The target is a phospholipase from Streptosporangiales.

Target sequence: MTEPATDASGPGTVVMELGPDVGALVLYTPADLDGAEIEISNDDHPGGQRTHSRVRPRHLPGATSYAAVYPGLPAGRYTIWRDRGTPAATVAVAGGRVTSCRWPE

Starting nanobody, numbered sequentially along the chain: QVQLVESGGGLVQAGGSLRLSCAASRYLRSNDAIAWFRRAPGKEREFVAAIRWGSGRTYYADSVKGRFTISRDHAKNTVSLQMNSLRPEDTAVYYCAIDEEGSSVIHEPFFDYWGQGTRVTVSA

Folding the sequences together gives this model.
Amino acid sequence: MTEPATDASGPGTVVMELGPDVGALVLYTPADLDGAEIEISNDDHPGGQRTHSRVRPRHLPGATSYAAVYPGLPAGRYTIWRDRGTPAATVAVAGGRVTSCRWPE
Amino acid sequence: QVQLVESGGGLVQAGGSLRLSCAASRYLRSNDAIAWFRRAPGKEREFVAAIRWGSGRTYYADSVKGRFTISRDHAKNTVSLQMNSLRPEDTAVYYCAIDEEGSSVIHEPFFDYWGQGTRVTVSA
């Protein structure tokens, strides 16, 4: 199980409608994952339905980055999946915050 | 897949007002969030205001509350930002952006498409 570098909400982040028990995740990826569906699962509910998001380019003025975003996650530890059975990383999602992390190489 | 075009920027004296407009190339949908961000030279882009197209619910950065008003016009398919009591620190390029995913969070990476920006200069 790999633990990637993570950051709590940065400058300019506005966290709304997130209660103390709900957060969000931004997963930055290399460009070659554009279009990939990346699943995550809550470690406290391992048999539960996985949440997925598609990696998309984020067309900021003057720059392009690639990310999958997961709004409205119950706070907790999440496994990020490389495929159906292969974990890629774990990440802690804090309530009331947006957590950012990078896809492990 | 959606183009956004800002207009209404310009030069204005401190204490004055400007109204920015954002037009979208497709009909906006109830779950779309449309937001204004701004970037002053040498600074990071920051959130200004947002509106949920369907509900009309609005959100403001603390620095602009009481001075700026975001609104929607269903007939014109536009979002506007009325900026009153302008200060020199409001000088920036203002960008319109859209989050098509219906996120409950206003956060820069959640916005898929961005306009080219409109410059606002507030002179002392």

All structures and outcomes here are computed rather than measured, and come from assessing the interface in predicted complexes.

## Trial 1: I106F

The mutation I106F, in the nanobody's CDR3, sends computed binding sharply up. The starting design has no reliably predicted position on the target, whereas F106 lies against target V15 and forms a main-chain hydrogen bond with it. The ring may help seat the loop so that the backbones can pair, though there is no dependable isoleucine pose for comparison. This variant becomes the working design.

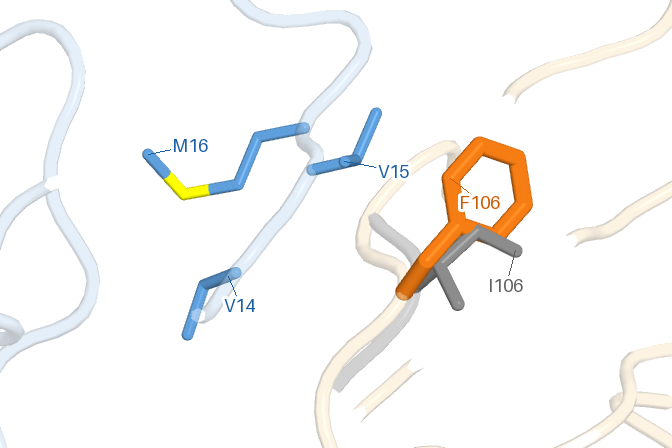
I106F beside target V14, V15 and M16, with the old side chain in gray, the new one in orange and target residues in blue. Each close-up shows one of several predicted models, with close polar atoms joined by dashes; only those that persist from model to model count as bonds in the text.

## Trial 2: P109A

Further along CDR3, P109A is predicted to improve binding. Alanine keeps proline's contact with target V26, but the backbone hydrogen bond to target R58 goes, and binder S103 leaves target P71. These losses do not explain a gain; perhaps the loop settles better without proline's rigid ring. The working design takes on P109A.

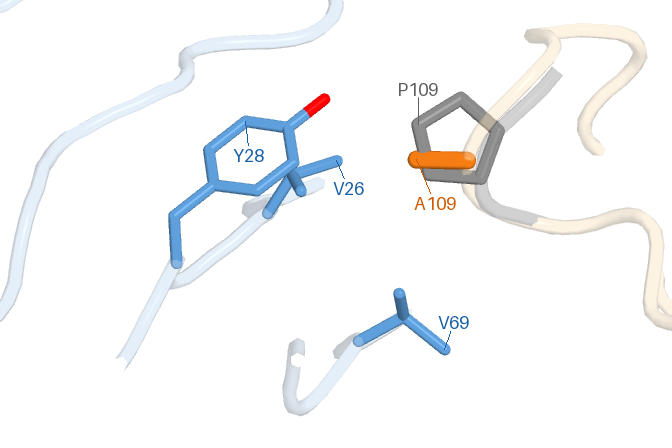
P109A with target V26, Y28 and V69.

## Trial 3: F110L

With F110L in CDR3, the variant scores far below the working design. F110 spans target V26, V69, Y70 and P71, a hydrophobic patch lying mostly on strands, while leucine reaches only V69. Binder H107 picks up target V26 and binder A109 shifts from there to target R58, but this apparently cannot replace the ring's broad coverage. F110 stays.

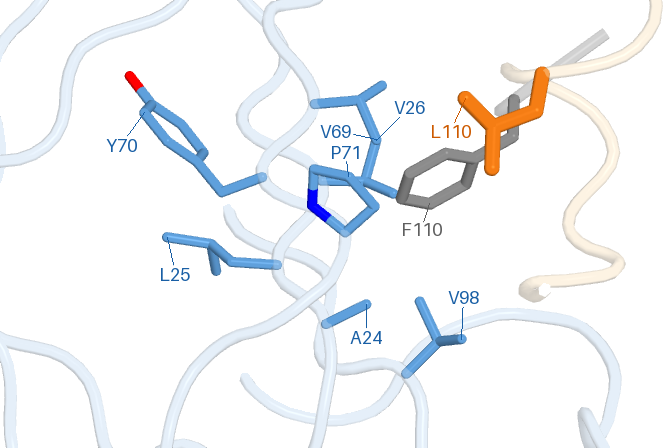
F110L among target V26, V69, Y70 and P71.

## Trial 4: V105K and H107T

Together, the CDR3 mutations V105K and H107T greatly reduce predicted binding. In the working design, V105 rests on target A24 and P71, and H107 on target V98; the variant can no longer be placed with confidence. A charge against that nonpolar surface could be costly, as could losing the histidine ring, but the effects cannot be separated. Neither mutation is kept.

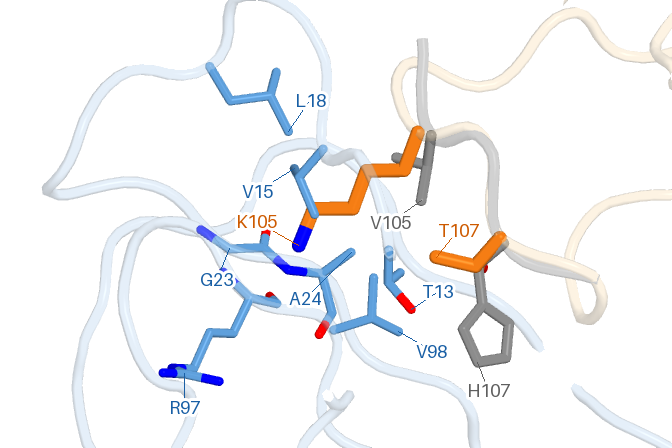
V105K and H107T laid onto the earlier design's pose, near target L18, A24 and V98.

## Trial 5: H107F

H107F leaves predicted binding about the same. Phenylalanine retains histidine's contact with target V98 and extends to target V14 and V26. Another flat ring seems acceptable here, although the added hydrophobic contact brings no clear benefit. The working design keeps histidine.

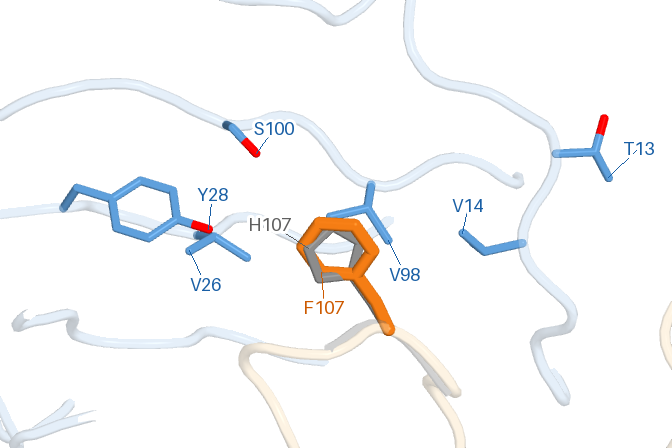
H107F with target V14, V26 and V98.

## Trial 6: A109V

A109V scores about level with the working design. Valine reaches beyond target V26 to Y28 and R58, while binder F110 loses touch with target Y70. There appears to be room for a branched side chain, with the gain possibly offset next door. Alanine remains.

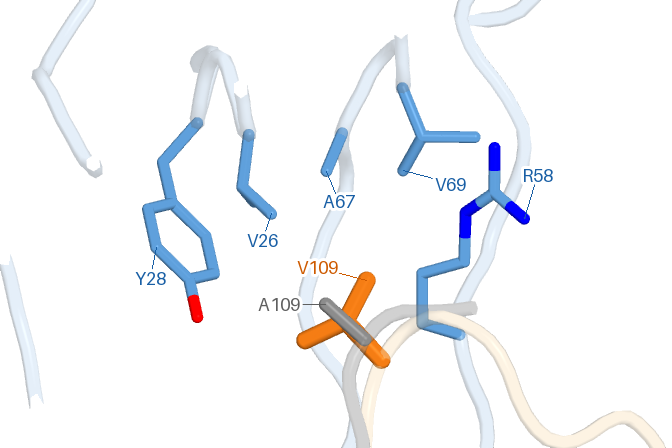
A109V beside target V26, Y28 and R58.

## Trial 7: A109S and D112E

Pairing A109S with D112E, also in CDR3, leaves computed binding essentially unchanged. Serine still meets target V26, adds contact and a hydrogen bond with target Y28, and bonds through its backbone to target R58. Where D112 has no stable partner, E112 forms a salt bridge with target R56 and a main-chain hydrogen bond with target H59. Binder S103 also regains target P71. The new polar bonds may only repay the cost of shedding water, and the pair is not carried forward.

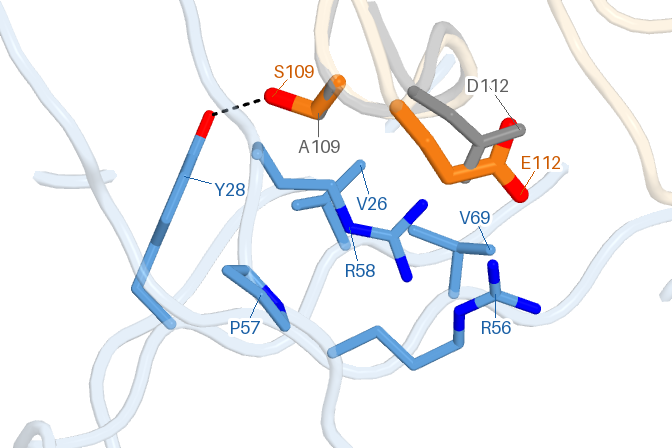
A109S and D112E with target V26, Y28, R56 and R58.

## Trial 8: H107L

Computed binding drops steeply with H107L. Leucine touches target V98 just as histidine does, but binder V105 moves from target A24 to L18, and binder F110 loses target Y70. Since phenylalanine is tolerated, the likelier problem is shape: a branched side chain in place of a flat ring may unsettle its neighbours. H107 is retained.

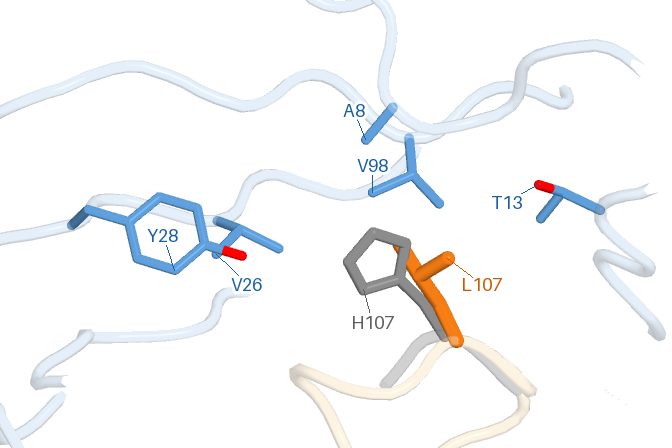
H107L near target T13, V26 and V98.

## Trial 9: E108L

The CDR3 mutation E108L underperforms in silico. Both side chains lie against target L60, so the contacts offer no explanation. Glutamate may suit a partly exposed site, with its methylenes on the target leucine and its charge in water. The working design keeps E108.

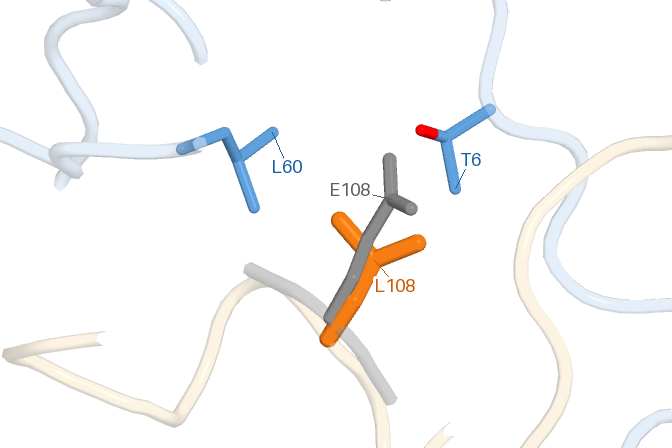
E108L with target T6 and L60.

## Trial 10: S104G and Y113H

The variant carrying S104G and Y113H, both in CDR3, scores above the working design. S104 only grazes target V15 and M16, whereas G104 makes a main-chain hydrogen bond with target E17. Binder F106 also comes against E17, while binder R57 loses its salt bridge to it. Position 113 has no lasting target contact as either tyrosine or histidine.

The visible changes cluster around 104, suggesting a closer backbone fit to this target loop, but neither mutation is tested alone. Both join the working design.

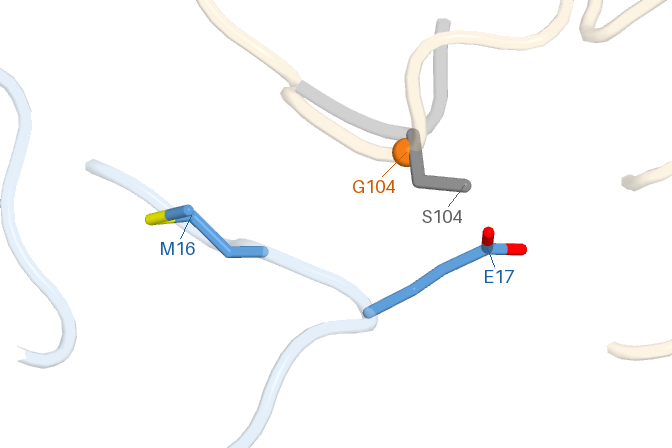
S104G beside target M16 and E17.

## Trial 11: A109L and F110Q

Combining A109L with F110Q is predicted to impair binding. L109 trades target V26 for Y28, R58 and L60, adding a backbone hydrogen bond to R58. F110 now covers target A24 as well as V26, V69, Y70 and P71, and glutamine keeps only V69. Elsewhere, binder R45 gains target P61 and binder H107 gains target V26. The uncovered hydrophobic patch recalls F110L and is a plausible cause, though L109's share is unknown. Both mutations are dropped.

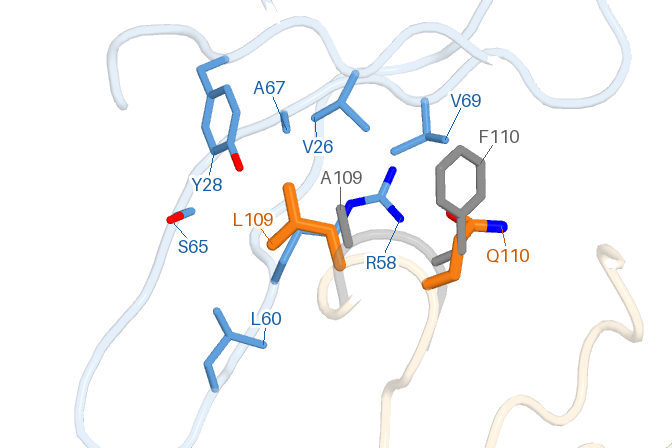
A109L and F110Q among target V26, Y28, R58, L60 and V69.

## Trial 12: D112Y

Predicted binding holds roughly steady with D112Y. In the present working design, D112 forms a salt bridge with target R56. Tyrosine instead lies along target R56 and R58 and hydrogen bonds to the latter. Arginine can partner either a carboxylate or an aromatic ring, so this looks like an even exchange. Aspartate stays.

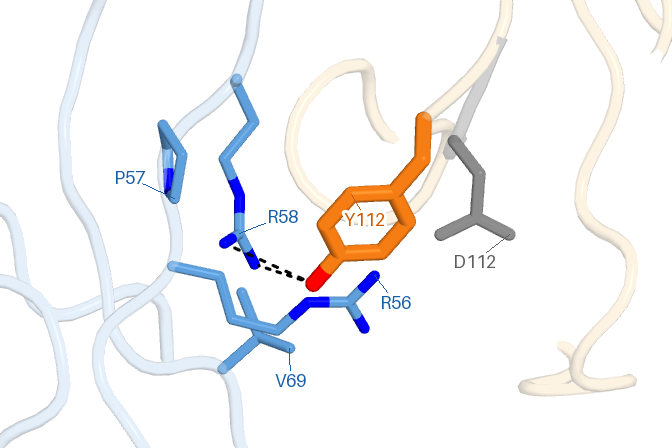
D112Y next to target R56 and R58.

## Trial 13: H107V

H107V scores below the working design. Valine preserves the contact with target V98, but binder V105 loses target P71. As with leucine, replacing the ring with a branched side chain disturbs V105, which supports the idea that a flat residue at 107 helps organize the loop. The mutation is not kept.

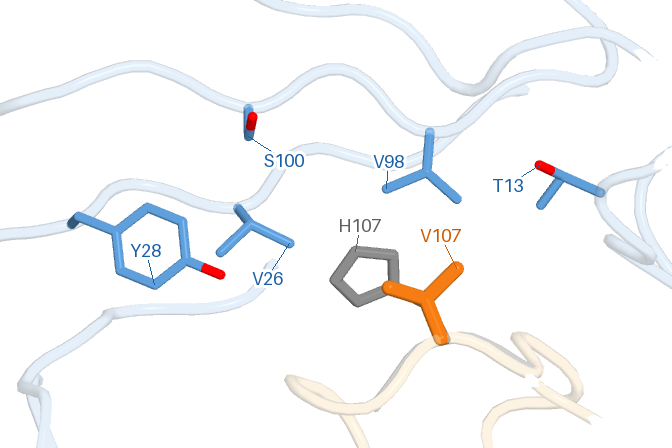
H107V with target V26, V98 and S100.

## Trial 14: A109P

When A109P restores the starting residue, computed binding goes down. Proline still touches target V26 and recovers the backbone hydrogen bond to target R58, and binder R45 gains contact with target P61. The contacts again fail to explain the ranking, but it agrees with trial 2. Proline's restricted backbone or missing amide hydrogen may be responsible, and A109 stays.

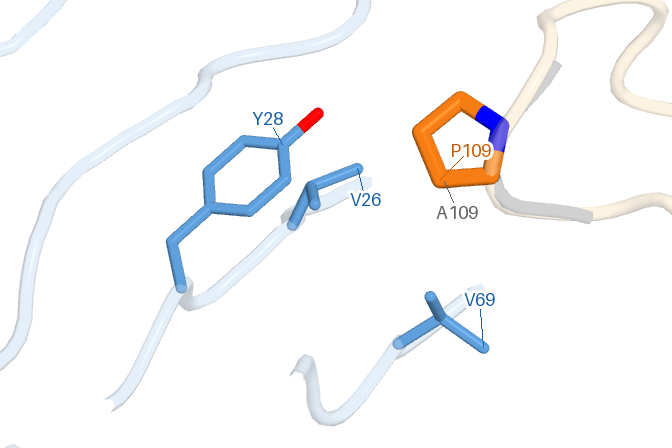
A109P beside target V26, Y28 and V69.

## Trial 15: V105L

V105L is predicted to impair binding severely. Leucine keeps target P71 but leaves A24 for V15 and L18. Binder F106 loses its main-chain hydrogen bond with target V15, binder Y59 in CDR2 loses its contact and hydrogen bond with target E17, and both now touch target M16. The longer side chain seems to push the binder out of register with this target loop. Valine is retained.

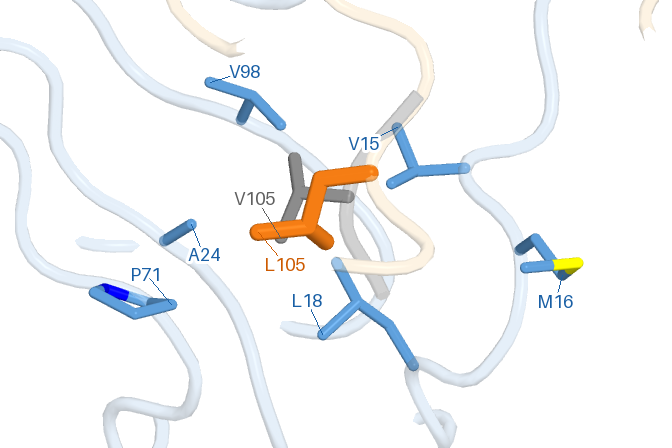
V105L among target V15, L18, A24 and P71.

## Trial 16: F110W

F110W underperforms in silico by a wide margin. Tryptophan covers target A24, V26, V69 and P71 as phenylalanine does, but exchanges target Y70 for V98. So modest a change in contacts hardly accounts for the loss. Taken with the leucine and glutamine variants, it suggests a site closely matched to a phenyl ring. F110 remains.

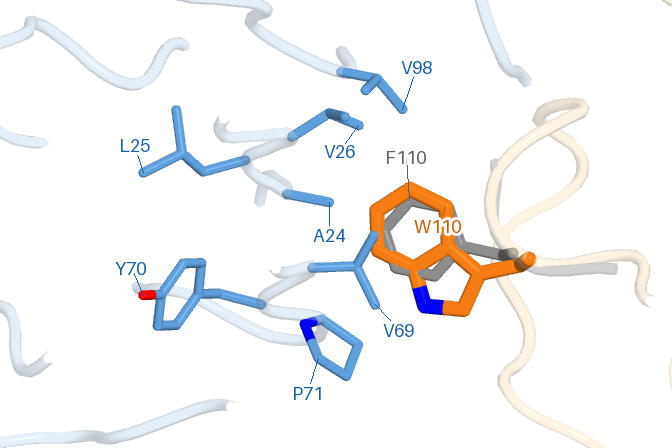
F110W with target A24, V26, V69, Y70, P71 and V98.

## Trial 17: G104W

With G104W, computed binding is about unchanged. Tryptophan leans on target M16 and E17 in place of glycine's main-chain hydrogen bond. Binder H107 gains target V26, while binder Y59 loses its hold on target E17 and binder V105 leaves target P71. The new surface may balance these losses, so small size is not essential at 104. Glycine is kept.

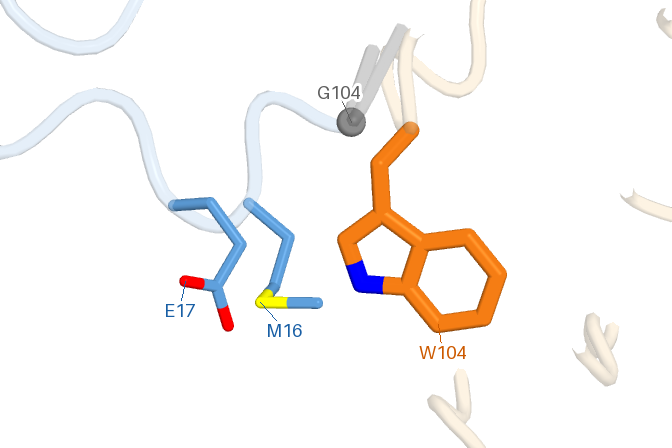
G104W beside target M16 and E17.

## The resulting design

The best design overall is the one from trial 10. It carries S104G, I106F, P109A and Y113H, scores far above the start, and has a confidently predicted interface.

Final sequence: QVQLVESGGGLVQAGGSLRLSCAASRYLRSNDAIAWFRRAPGKEREFVAAIRWGSGRTYYADSVKGRFTISRDHAKNTVSLQMNSLRPEDTAVYYCAIDEEGSGVFHEAFFDHWGQGTRVTVSA

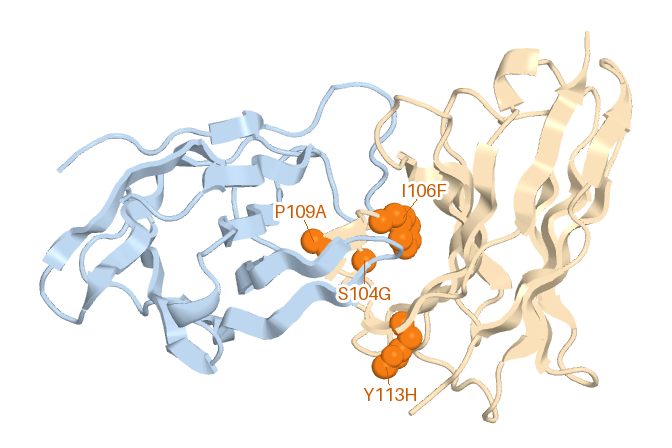
The whole final complex, with the target in pale blue, the binder in pale orange and the side chains that differ from the start as orange spheres.

## What this target wants

The predictions favor a CDR3 that pairs its backbone with the target loop at V15 and E17 while covering the hydrophobic patch of target A24, V26, V69, Y70 and P71. On the binder, that means phenylalanine at 106, the mutation with the largest predicted gain, together with valine at 105 and phenylalanine at 110. Position 107 prefers a flat ring, histidine or phenylalanine, against target V98, and glutamate does better than leucine at 108, against target L60.

Other binder positions are more permissive. Alanine suffices at 109, where valine is tolerated, as is serine alongside D112E. Aspartate and tyrosine serve about equally at 112, facing target R56. Glycine at 104 is favored over serine as part of a pair with Y113H, and tryptophan does about as well.

Around this core, binder F47, R52 and Y59 meet the target's V15 and E17 stretch, while framework residues R45, Y95 and W114 gather around target L60 and P61. None of these is mutated, so their preferences remain untested.

The predictions argue against proline at binder position 109, leucine or valine at 107, leucine at 105 or 108, and leucine or tryptophan at 110. They also disfavor V105K with H107T, and A109L with F110Q. Extra contacts or greater hydrophobicity often bring no computed gain, and the favored side chains appear to be those that fit their own site while leaving the rest of CDR3 well seated.